# Editing a minibinder against restriction endonuclease subunit R

A lone tyrosine was the only aromatic residue in the site examined here, a patch of strands and loops that also carried arginines, other polar residues and a few aliphatic side chains. The target was restriction endonuclease subunit R from Saprospirales, or possibly one domain of it, and the binder was a 67-residue miniprotein with two helices joined by a loop. Nothing was tested at the bench; all structures and effects on binding were predictions from a model.

Target sequence: MIELDLTVWEKQLRLKREAGVSYLLDPIRNKWLVLQPEEIVRQLMVQYLLQEKHYNKNRIRIEQGLLVNGLSKRCDILIYNKAVQPFLMVECKSPKVPITQATFEQIANYNLPLQVKYLVVTNGPATFCCEMDYETRSFNFLSSIPEYQNF

Starting binder: MSIKEILKEIRDIVQEEFDELRSRVMSESGGNPFFSGGSEEEYELLHILLVIIFDLDDLIDEIEKNQ

The predicted pose of the binder on its target:
């Protein structure tokens, strides 16, 4: 379990307002998105990964399908390693959606077939991270999200 | 047209091909993330296209650093 409050990265978000509608910049897809709670959580995670964990922007994909061994899943955030393999997947929830260890374990078990090395689930205030172990069909909780340079 | 702009155009074309092939493979799977709908060759091509996209992105960034 990670004690991580993503809201400390709010000042890194780029916002604008046009014709009464608020927008949030997605620097990965290079487009302005209508401001919504889950999108805020997604973009806070992006800023954390870029600024604190030094992830390579060019290896991050948002709302893209993951293809592993003929299986596909649309992922909120997907990071590829230097060998272009699915490495870390993030599922973002609205801040109003509670995340418990039990619900995280269900998400982790559901995603075992995708063979991503790391799984992160966050609603903003609460974040869980695990390393997936496909040989034993289990996972180990981590105390931090790994830095990109360790990949 | 500059070399950077040409590379971006190529990158966008490869991205479109990747997205189209991925959509076809996912449609053949019925949208189920745990069903294989595509051939082994199609999945190999998807990976190759993704490698090309990543290499182009890295090259474009390198050119931007040197301008």
């Amino acid at each position: 379990m990670i004690e991580l409050d993503l809201t400390v990265w709010e000042k890194q978000l780029r916002l604008k307002r046009e014709a009464g509608v608020s927008y949030l910049l997605d620097p990965i897809r290079n487009k302005w998105l209508v401001l919504q709670p889950e999108e805020i959580v997604r973009q806070l995670m992006v800023q954390y990964l870029l600024q604190e964990k030094h992830y390579n922007k060019n290896r991050i994909r948002i709302e893209q399908g993951l293809l592993v061994n003929g299986l596909s899943k649309r992922c909120d955030i997907l990071i590829y390693n230097k060998a272009v393999q699915p490495f870390l997947m993030v599922e973002c929830k609205s801040p109003k959606v509670p995340i418990t260890q039990a619900t995280f374990e269900q998400i982790a078990n559901y995603n075992l077939p995708l063979q991503v090395k790391y799984l992160v689930v966050t609603n903003g205030p609460a974040t869980f991270c695990c390393e997936m172990d496909y040989e034993t069909r289990s996972f180990n909780f981590l105390s931090s999200i790994p830095e990109y340079q360790n990949f | 047209m500059s070399i950077k702009e040409i590379l971006k155009e190529i990158r966008d074309i490869v991205q479109e091909e990747f997205d189209e092939l991925r959509s076809r493979v996912m449609s053949e799977s019925g949208g189920n993330p745990f069903f294989s709908g595509g051939s082994e060759e199609e999945y190999e091509l998807l990976h190759i296209l993704l490698v090309i996209i990543f290499d182009l992105d890295d090259l474009i960034d390198e050119i931007e650093k040197n301008q």

Each candidate was made from, and compared with, the best design so far. Residues belong to the binder unless marked as the target's.

## The helical faces and the connecting loop

The first candidate, N32S+E40S+Y43F, was predicted to be neutral. It shortened a polar loop residue and removed a charge and a hydroxyl from helix 2. The model could place neither this candidate nor the starting design reliably on the target, so there were no contacts to compare, and the starting design was retained.

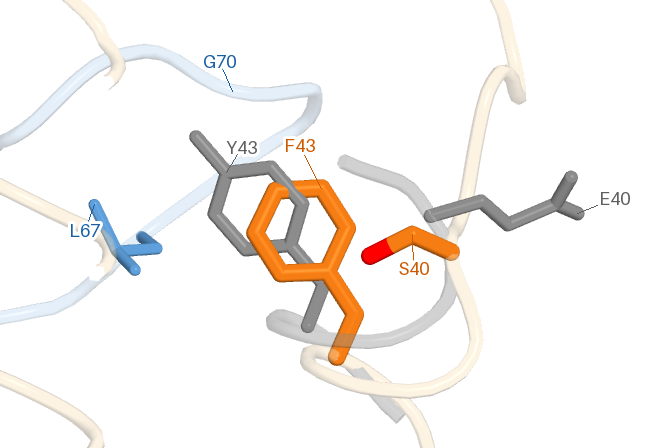
Y43F and E40S near target L67 and G70, with old side chains in gray, new ones in orange and target residues in blue. In every panel, a dashed line is a polar contact in that particular model; a bond that most other predictions lack is treated as absent in the text.

F18H+R22K+P33L+D58P was less likely to bind, by the model, and was discarded. Its position on the target was again uncertain, so contacts offered no explanation. Proline lacks the backbone NH that a helix uses for hydrogen bonding, and D58P may have disturbed helix 2, although that edit was not tested alone.

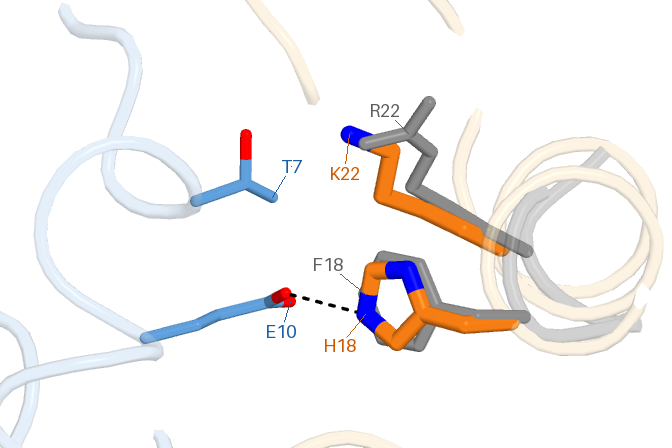
R22K and F18H with target T7 and E10, the old binder superimposed on the new pose.

With F18D+R22E+I53Y+D57E, predicted binding stayed about the same. Helix 1 became more acidic and helix 2 gained an aromatic ring. Extra negative charge might be expected to suit an arginine-rich site, but no dependable binding mode emerged, and the edits were dropped.

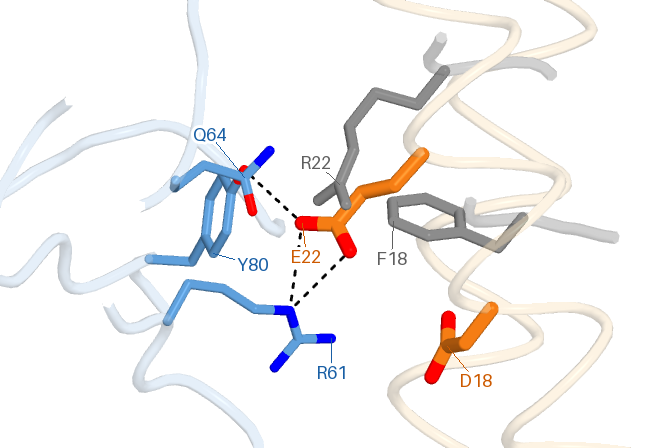
R22E and F18D with target R61, Q64 and Y80, the old binder superimposed on the new pose.

F18H+S27G+V51A made the modelled interaction far stronger. The binder now adopted a well-defined position. H18 on helix 1 formed a hydrogen bond to target Q64, which a phenylalanine ring cannot do, and the small A51 on helix 2 rested against target V84. G27 made no consistent contact, though glycine could have given the loop more freedom. The gain could not be assigned to any one edit, and all three were carried forward.

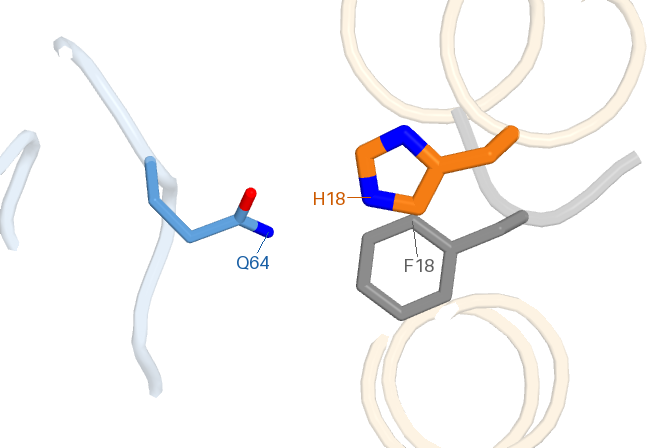
F18H beside target Q64.

## Helix 2 and the surface around target R61 and Y80

E28D+L50E+D61E was predicted to impair binding and was rejected. L50 had lain against target R61 and Y80. Glutamate there gained a salt bridge to target R61 and a hydrogen bond to target Q64, but lost the tyrosine. The hydrogen bonds from D61 to target N58 and from Q15 to target R61 also disappeared, as did the faint contact of E28 with target R74. One reading was that the new polar pairs did not repay the loss of nonpolar packing.

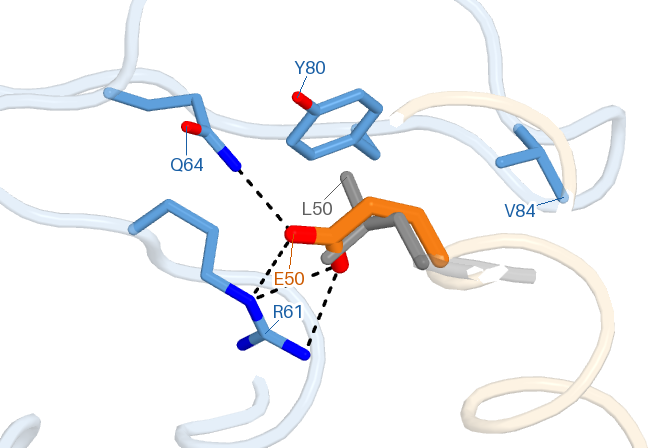
L50E among target R61, Q64, Y80 and V84.

The modelled interaction became far weaker with F35M+F54M+D58I, which was also rejected. F54 had been seated among target N58, R59, R61, Y80 and V84, and D58 had formed a salt bridge with target R59. In the loop, F35 had lain along target S72 and K73. After the edits, the binder could no longer be placed with confidence. A flexible methionine may have been a poor substitute for the flat ring at position 54, and isoleucine could not pair with an arginine's charge.

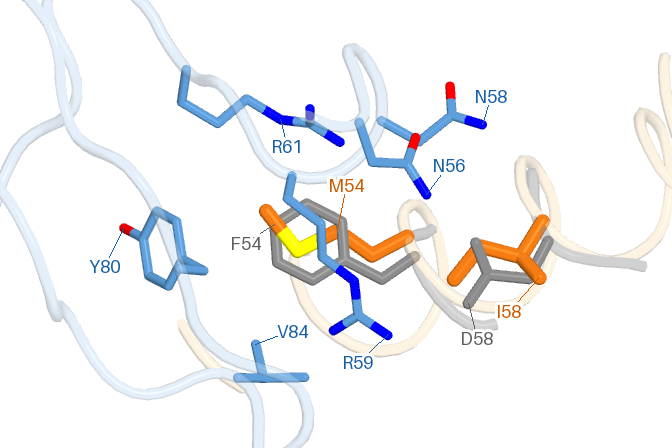
F54M and D58I with target N56, N58, R59, R61, Y80 and V84.

F35A+E40Q+D57T+D61V left predicted binding essentially unchanged and was not adopted. A35 gave up the loop's contacts with target S72 and K73, and V61 lost the hydrogen bond to target N58. Meanwhile Q40 settled against target L67, and T57 still touched target N58. Since the ring at position 35 appeared dispensable here, the preceding loss more plausibly arose at position 54 or 58.

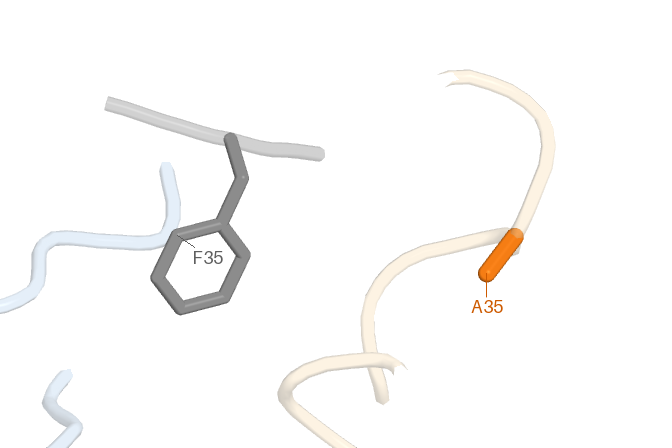
F35A, with the old binder superimposed on the new pose and no target residue near enough to draw.

## Helix 1, the loop and the strands around target R74

R22D+M26F was predicted to be beneficial. R22 had lain against target E63 and hydrogen-bonded to its backbone, whereas D22 formed a salt bridge with target R74. M26 had touched target G65 and R74, while the phenylalanine ring spread across target G65, L66 and L67. Charge pairing and broader nonpolar cover probably outweighed the contacts lost by F34 and Y43, with the target glycine leaving room for a ring to approach the strand. Both edits were kept.

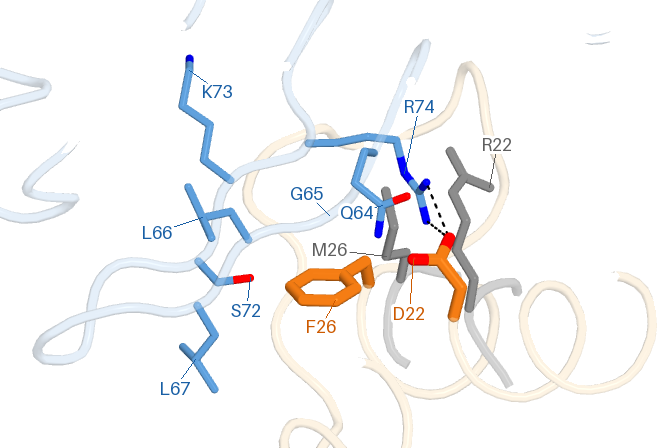
M26F and R22D facing target Q64 to L67 and S72 to R74.

S29P+S36E+D55A+D61T was more likely to bind, by the model, and became the best design so far. In the loop, P29 exchanged serine's hydrogen bond to target E63 for packing against target E63 and R74, and F26 now reached that arginine too. T61 preserved the hydrogen bond to target N58, while E36 and A55 made no lasting contact. Proline may have steadied the loop, but P33, F34 and F35 lost contacts, and the source of the gain remained unresolved.

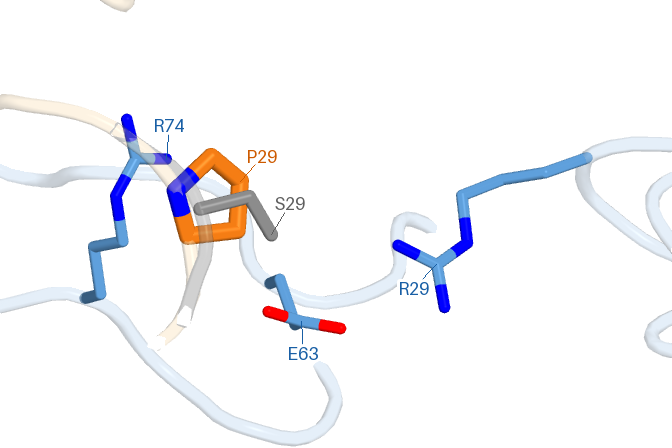
S29P with target R29, E63 and R74.

## Side chains at the center and rim of the interface

F26L+L50A+F54Y was predicted to be strongly deleterious and was discarded. The binder lost its well-defined position. The edits had removed the ring covering target G65 to L67, shortened the leucine lying on target R61 and Y80, and added a hydroxyl to the closely surrounded ring at position 54. Reduced nonpolar packing, a poorly accommodated hydroxyl or both could have been responsible.

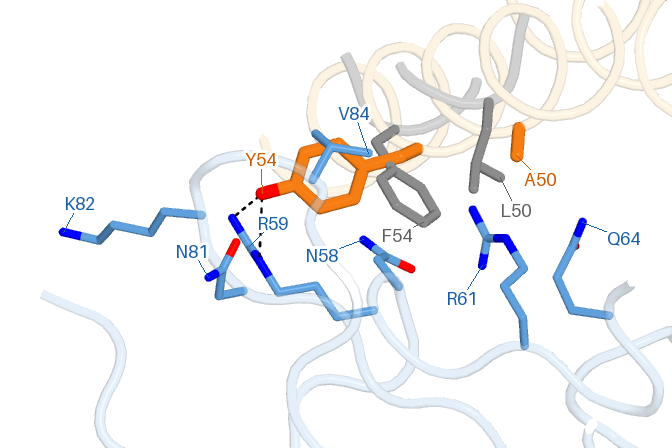
F54Y and L50A with target residues including N58, R59, R61, Q64 and V84.

E28P+K65R made no appreciable difference to the modelled interaction. Loop position 28 only grazed target R74 as either glutamate or proline, and position 65 on helix 2 had no stable partner with either basic side chain. Both seemed peripheral, and neither edit was retained.

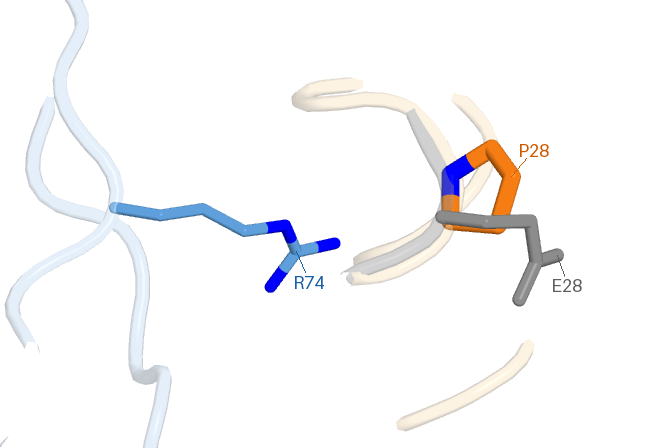
E28P near target R74.

Restoring four starting residues through D22R+F26M+G27S+A51V weakened the modelled interaction, so the best design so far stood. Position 22 gave up its salt bridge with target R74 and returned to target E63. The backbone hydrogen bond that G27 had by then formed to target R74 vanished, along with the packing of P29. M26 no longer reached target L66 or L67, while V51 still met target V84. Many of the losses converged on target R74, suggesting that the hold around this arginine mattered.

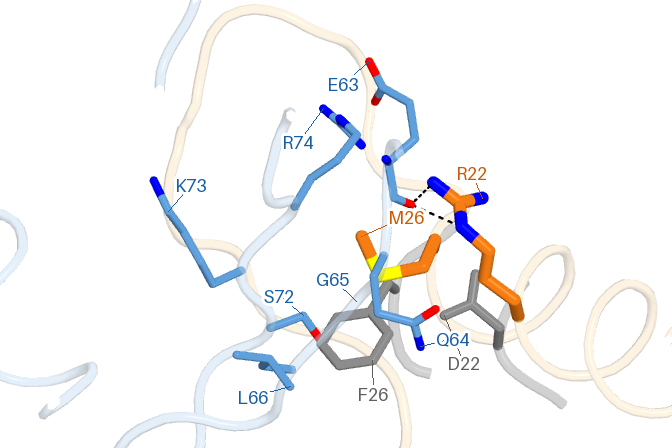
F26M and D22R with target E63 to L66 and S72 to R74.

## Polar contacts and neighboring packing on both helices

Q15E+S23A+P29S+H47Y was about as likely to bind as the best design so far, by the model, and was not taken up. E15 turned a hydrogen bond with target R61 into a salt bridge, and H18 and D19 also engaged that arginine. Y47 stayed against target V84 but lost histidine's hydrogen bond to its backbone. Positions 26, 27 and 29 lost contacts with target R74, which A23 merely brushed. Gains and losses may have cancelled, and P29 was apparently not essential in this combination.

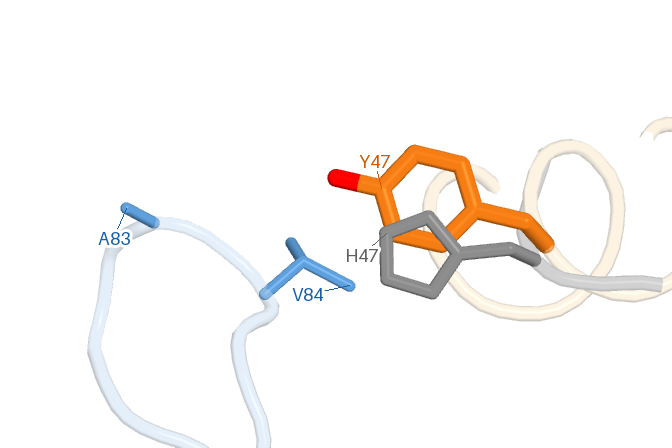
H47Y beside target A83 and V84.

The prediction for H18F+F26M+A51V was neutral, and the edits were set aside. F18 lost the hydrogen bond to target Q64, M26 lay against target G65, L66 and S72, and V51 stayed on target V84. New hydrogen bonds from N32 to target K73 and D76 may have compensated. Because F26M and A51V had also been part of the deleterious four-residue reversal, this result pointed toward D22R or G27S as the likelier cause of that loss.

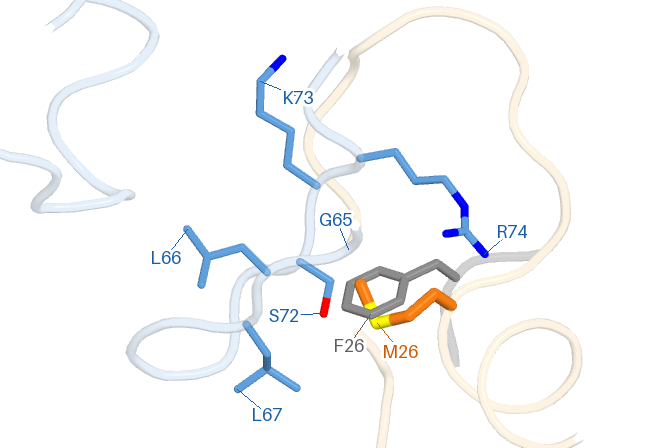
F26M with target G65 to L67 and S72 to R74.

E40V+Y43V+T61N was predicted to be deleterious and went no further. Y43 had spanned target L66 and L67, but the shorter valine reached only the latter, and V40 lost a marginal contact with that same leucine. At the other end of helix 2, N61 failed to keep threonine's hydrogen bond to target N58, and F54 and D57 also lost contacts with that asparagine. Valine favors helices only weakly, so a shift in the seating of helix 2 may have added to the loss of packing.

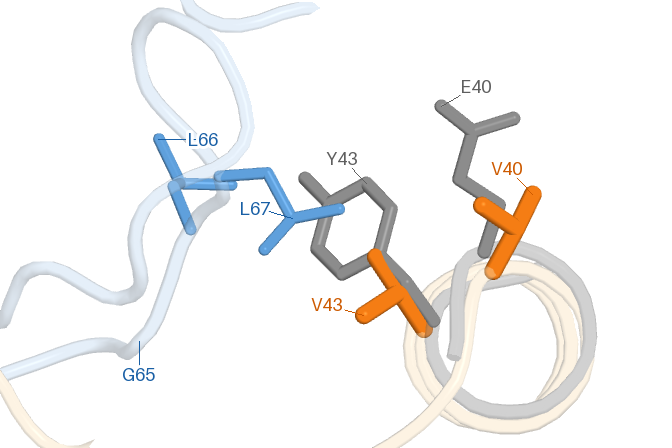
Y43V and E40V with target G65, L66 and L67.

Q15E+F26H+L50G was far less likely to bind, by the model, and was rejected. No reliable placement remained. Histidine put a polar ring where F26 had covered the target's leucines, and glycine removed the side chain lying on target R61 and Y80 while probably loosening helix 2. Q15E had been tolerated in an earlier combination, which made the other two edits the more probable causes.

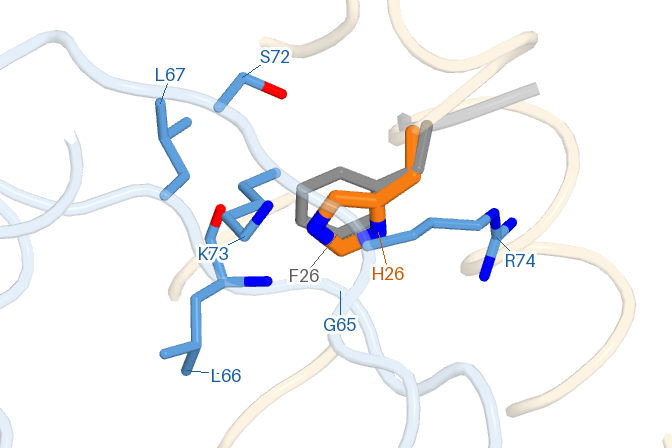
F26H with target G65 to L67 and S72 to R74, the candidate superimposed on the earlier design's pose.

E28P+Q67E was predicted to be neutral and was not kept. P28 again made only glancing contact with target R74, and the binder's terminal residue 67 found no steady partner as either an amide or an acid. The result agreed with the earlier tolerance of proline at position 28.

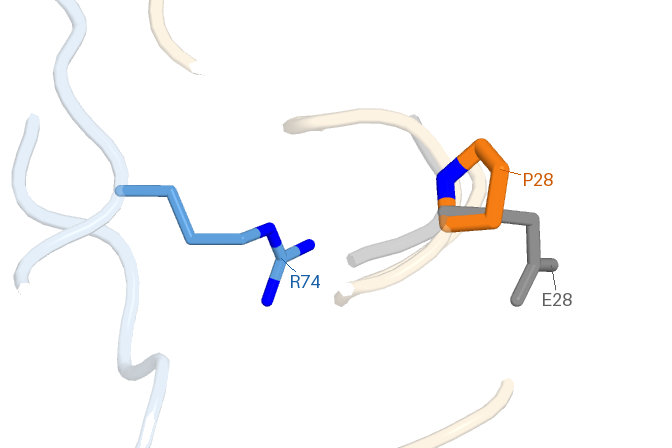
E28P alongside target R74.

## The whole interface

The best design overall was the one produced by S29P+S36E+D55A+D61T, which also carried F18H+S27G+V51A and R22D+M26F. Its interface was modelled with confidence, and its predicted binding was far better than that of the starting design.

Final binder: MSIKEILKEIRDIVQEEHDELDSRVFGEPGGNPFFEGGSEEEYELLHILLAIIFALDDLITEIEKNQ

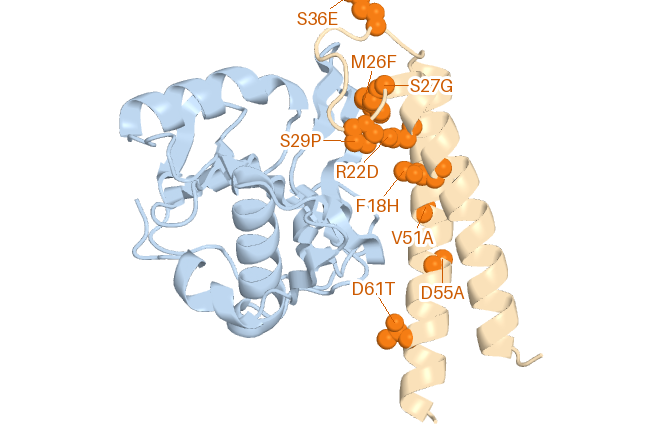
The final complex, with the target in pale blue, the binder in pale orange and side chains that differ from the start as orange spheres.

The predictions favored a nonpolar center on helix 2, with leucine at position 50 against target R61 and Y80, and phenylalanine at 54 between those residues and target N58, R59 and V84. Every candidate that altered either position was predicted to bind less well, although each carried other edits too. Around this center, the favored arrangement placed a large ring at 43 on target L66 and L67, H47 and a small residue at 51 on target V84, and an acid at 58 opposite target R59.

On helix 1 and the loop, the predictions favored an acid at 22 and glycine at 27 to engage target R74, together with a sizeable nonpolar residue at 26 over target G65 to L67. Phenylalanine filled that role, and methionine was tolerated in one combination. Hydrogen bonds from Q15, H18 and T61 to target R61, Q64 and N58, respectively, completed the interface, but each was lost in some neutral candidate. Positions 28, 65 and 67 accepted the edits tried.

The changes to avoid, by the model, were those found in deleterious combinations: shrinking or charging L50, replacing F54 or D58, cutting Y43 down to valine, placing leucine or histidine at 26, and returning a positive charge to position 22 opposite target R74.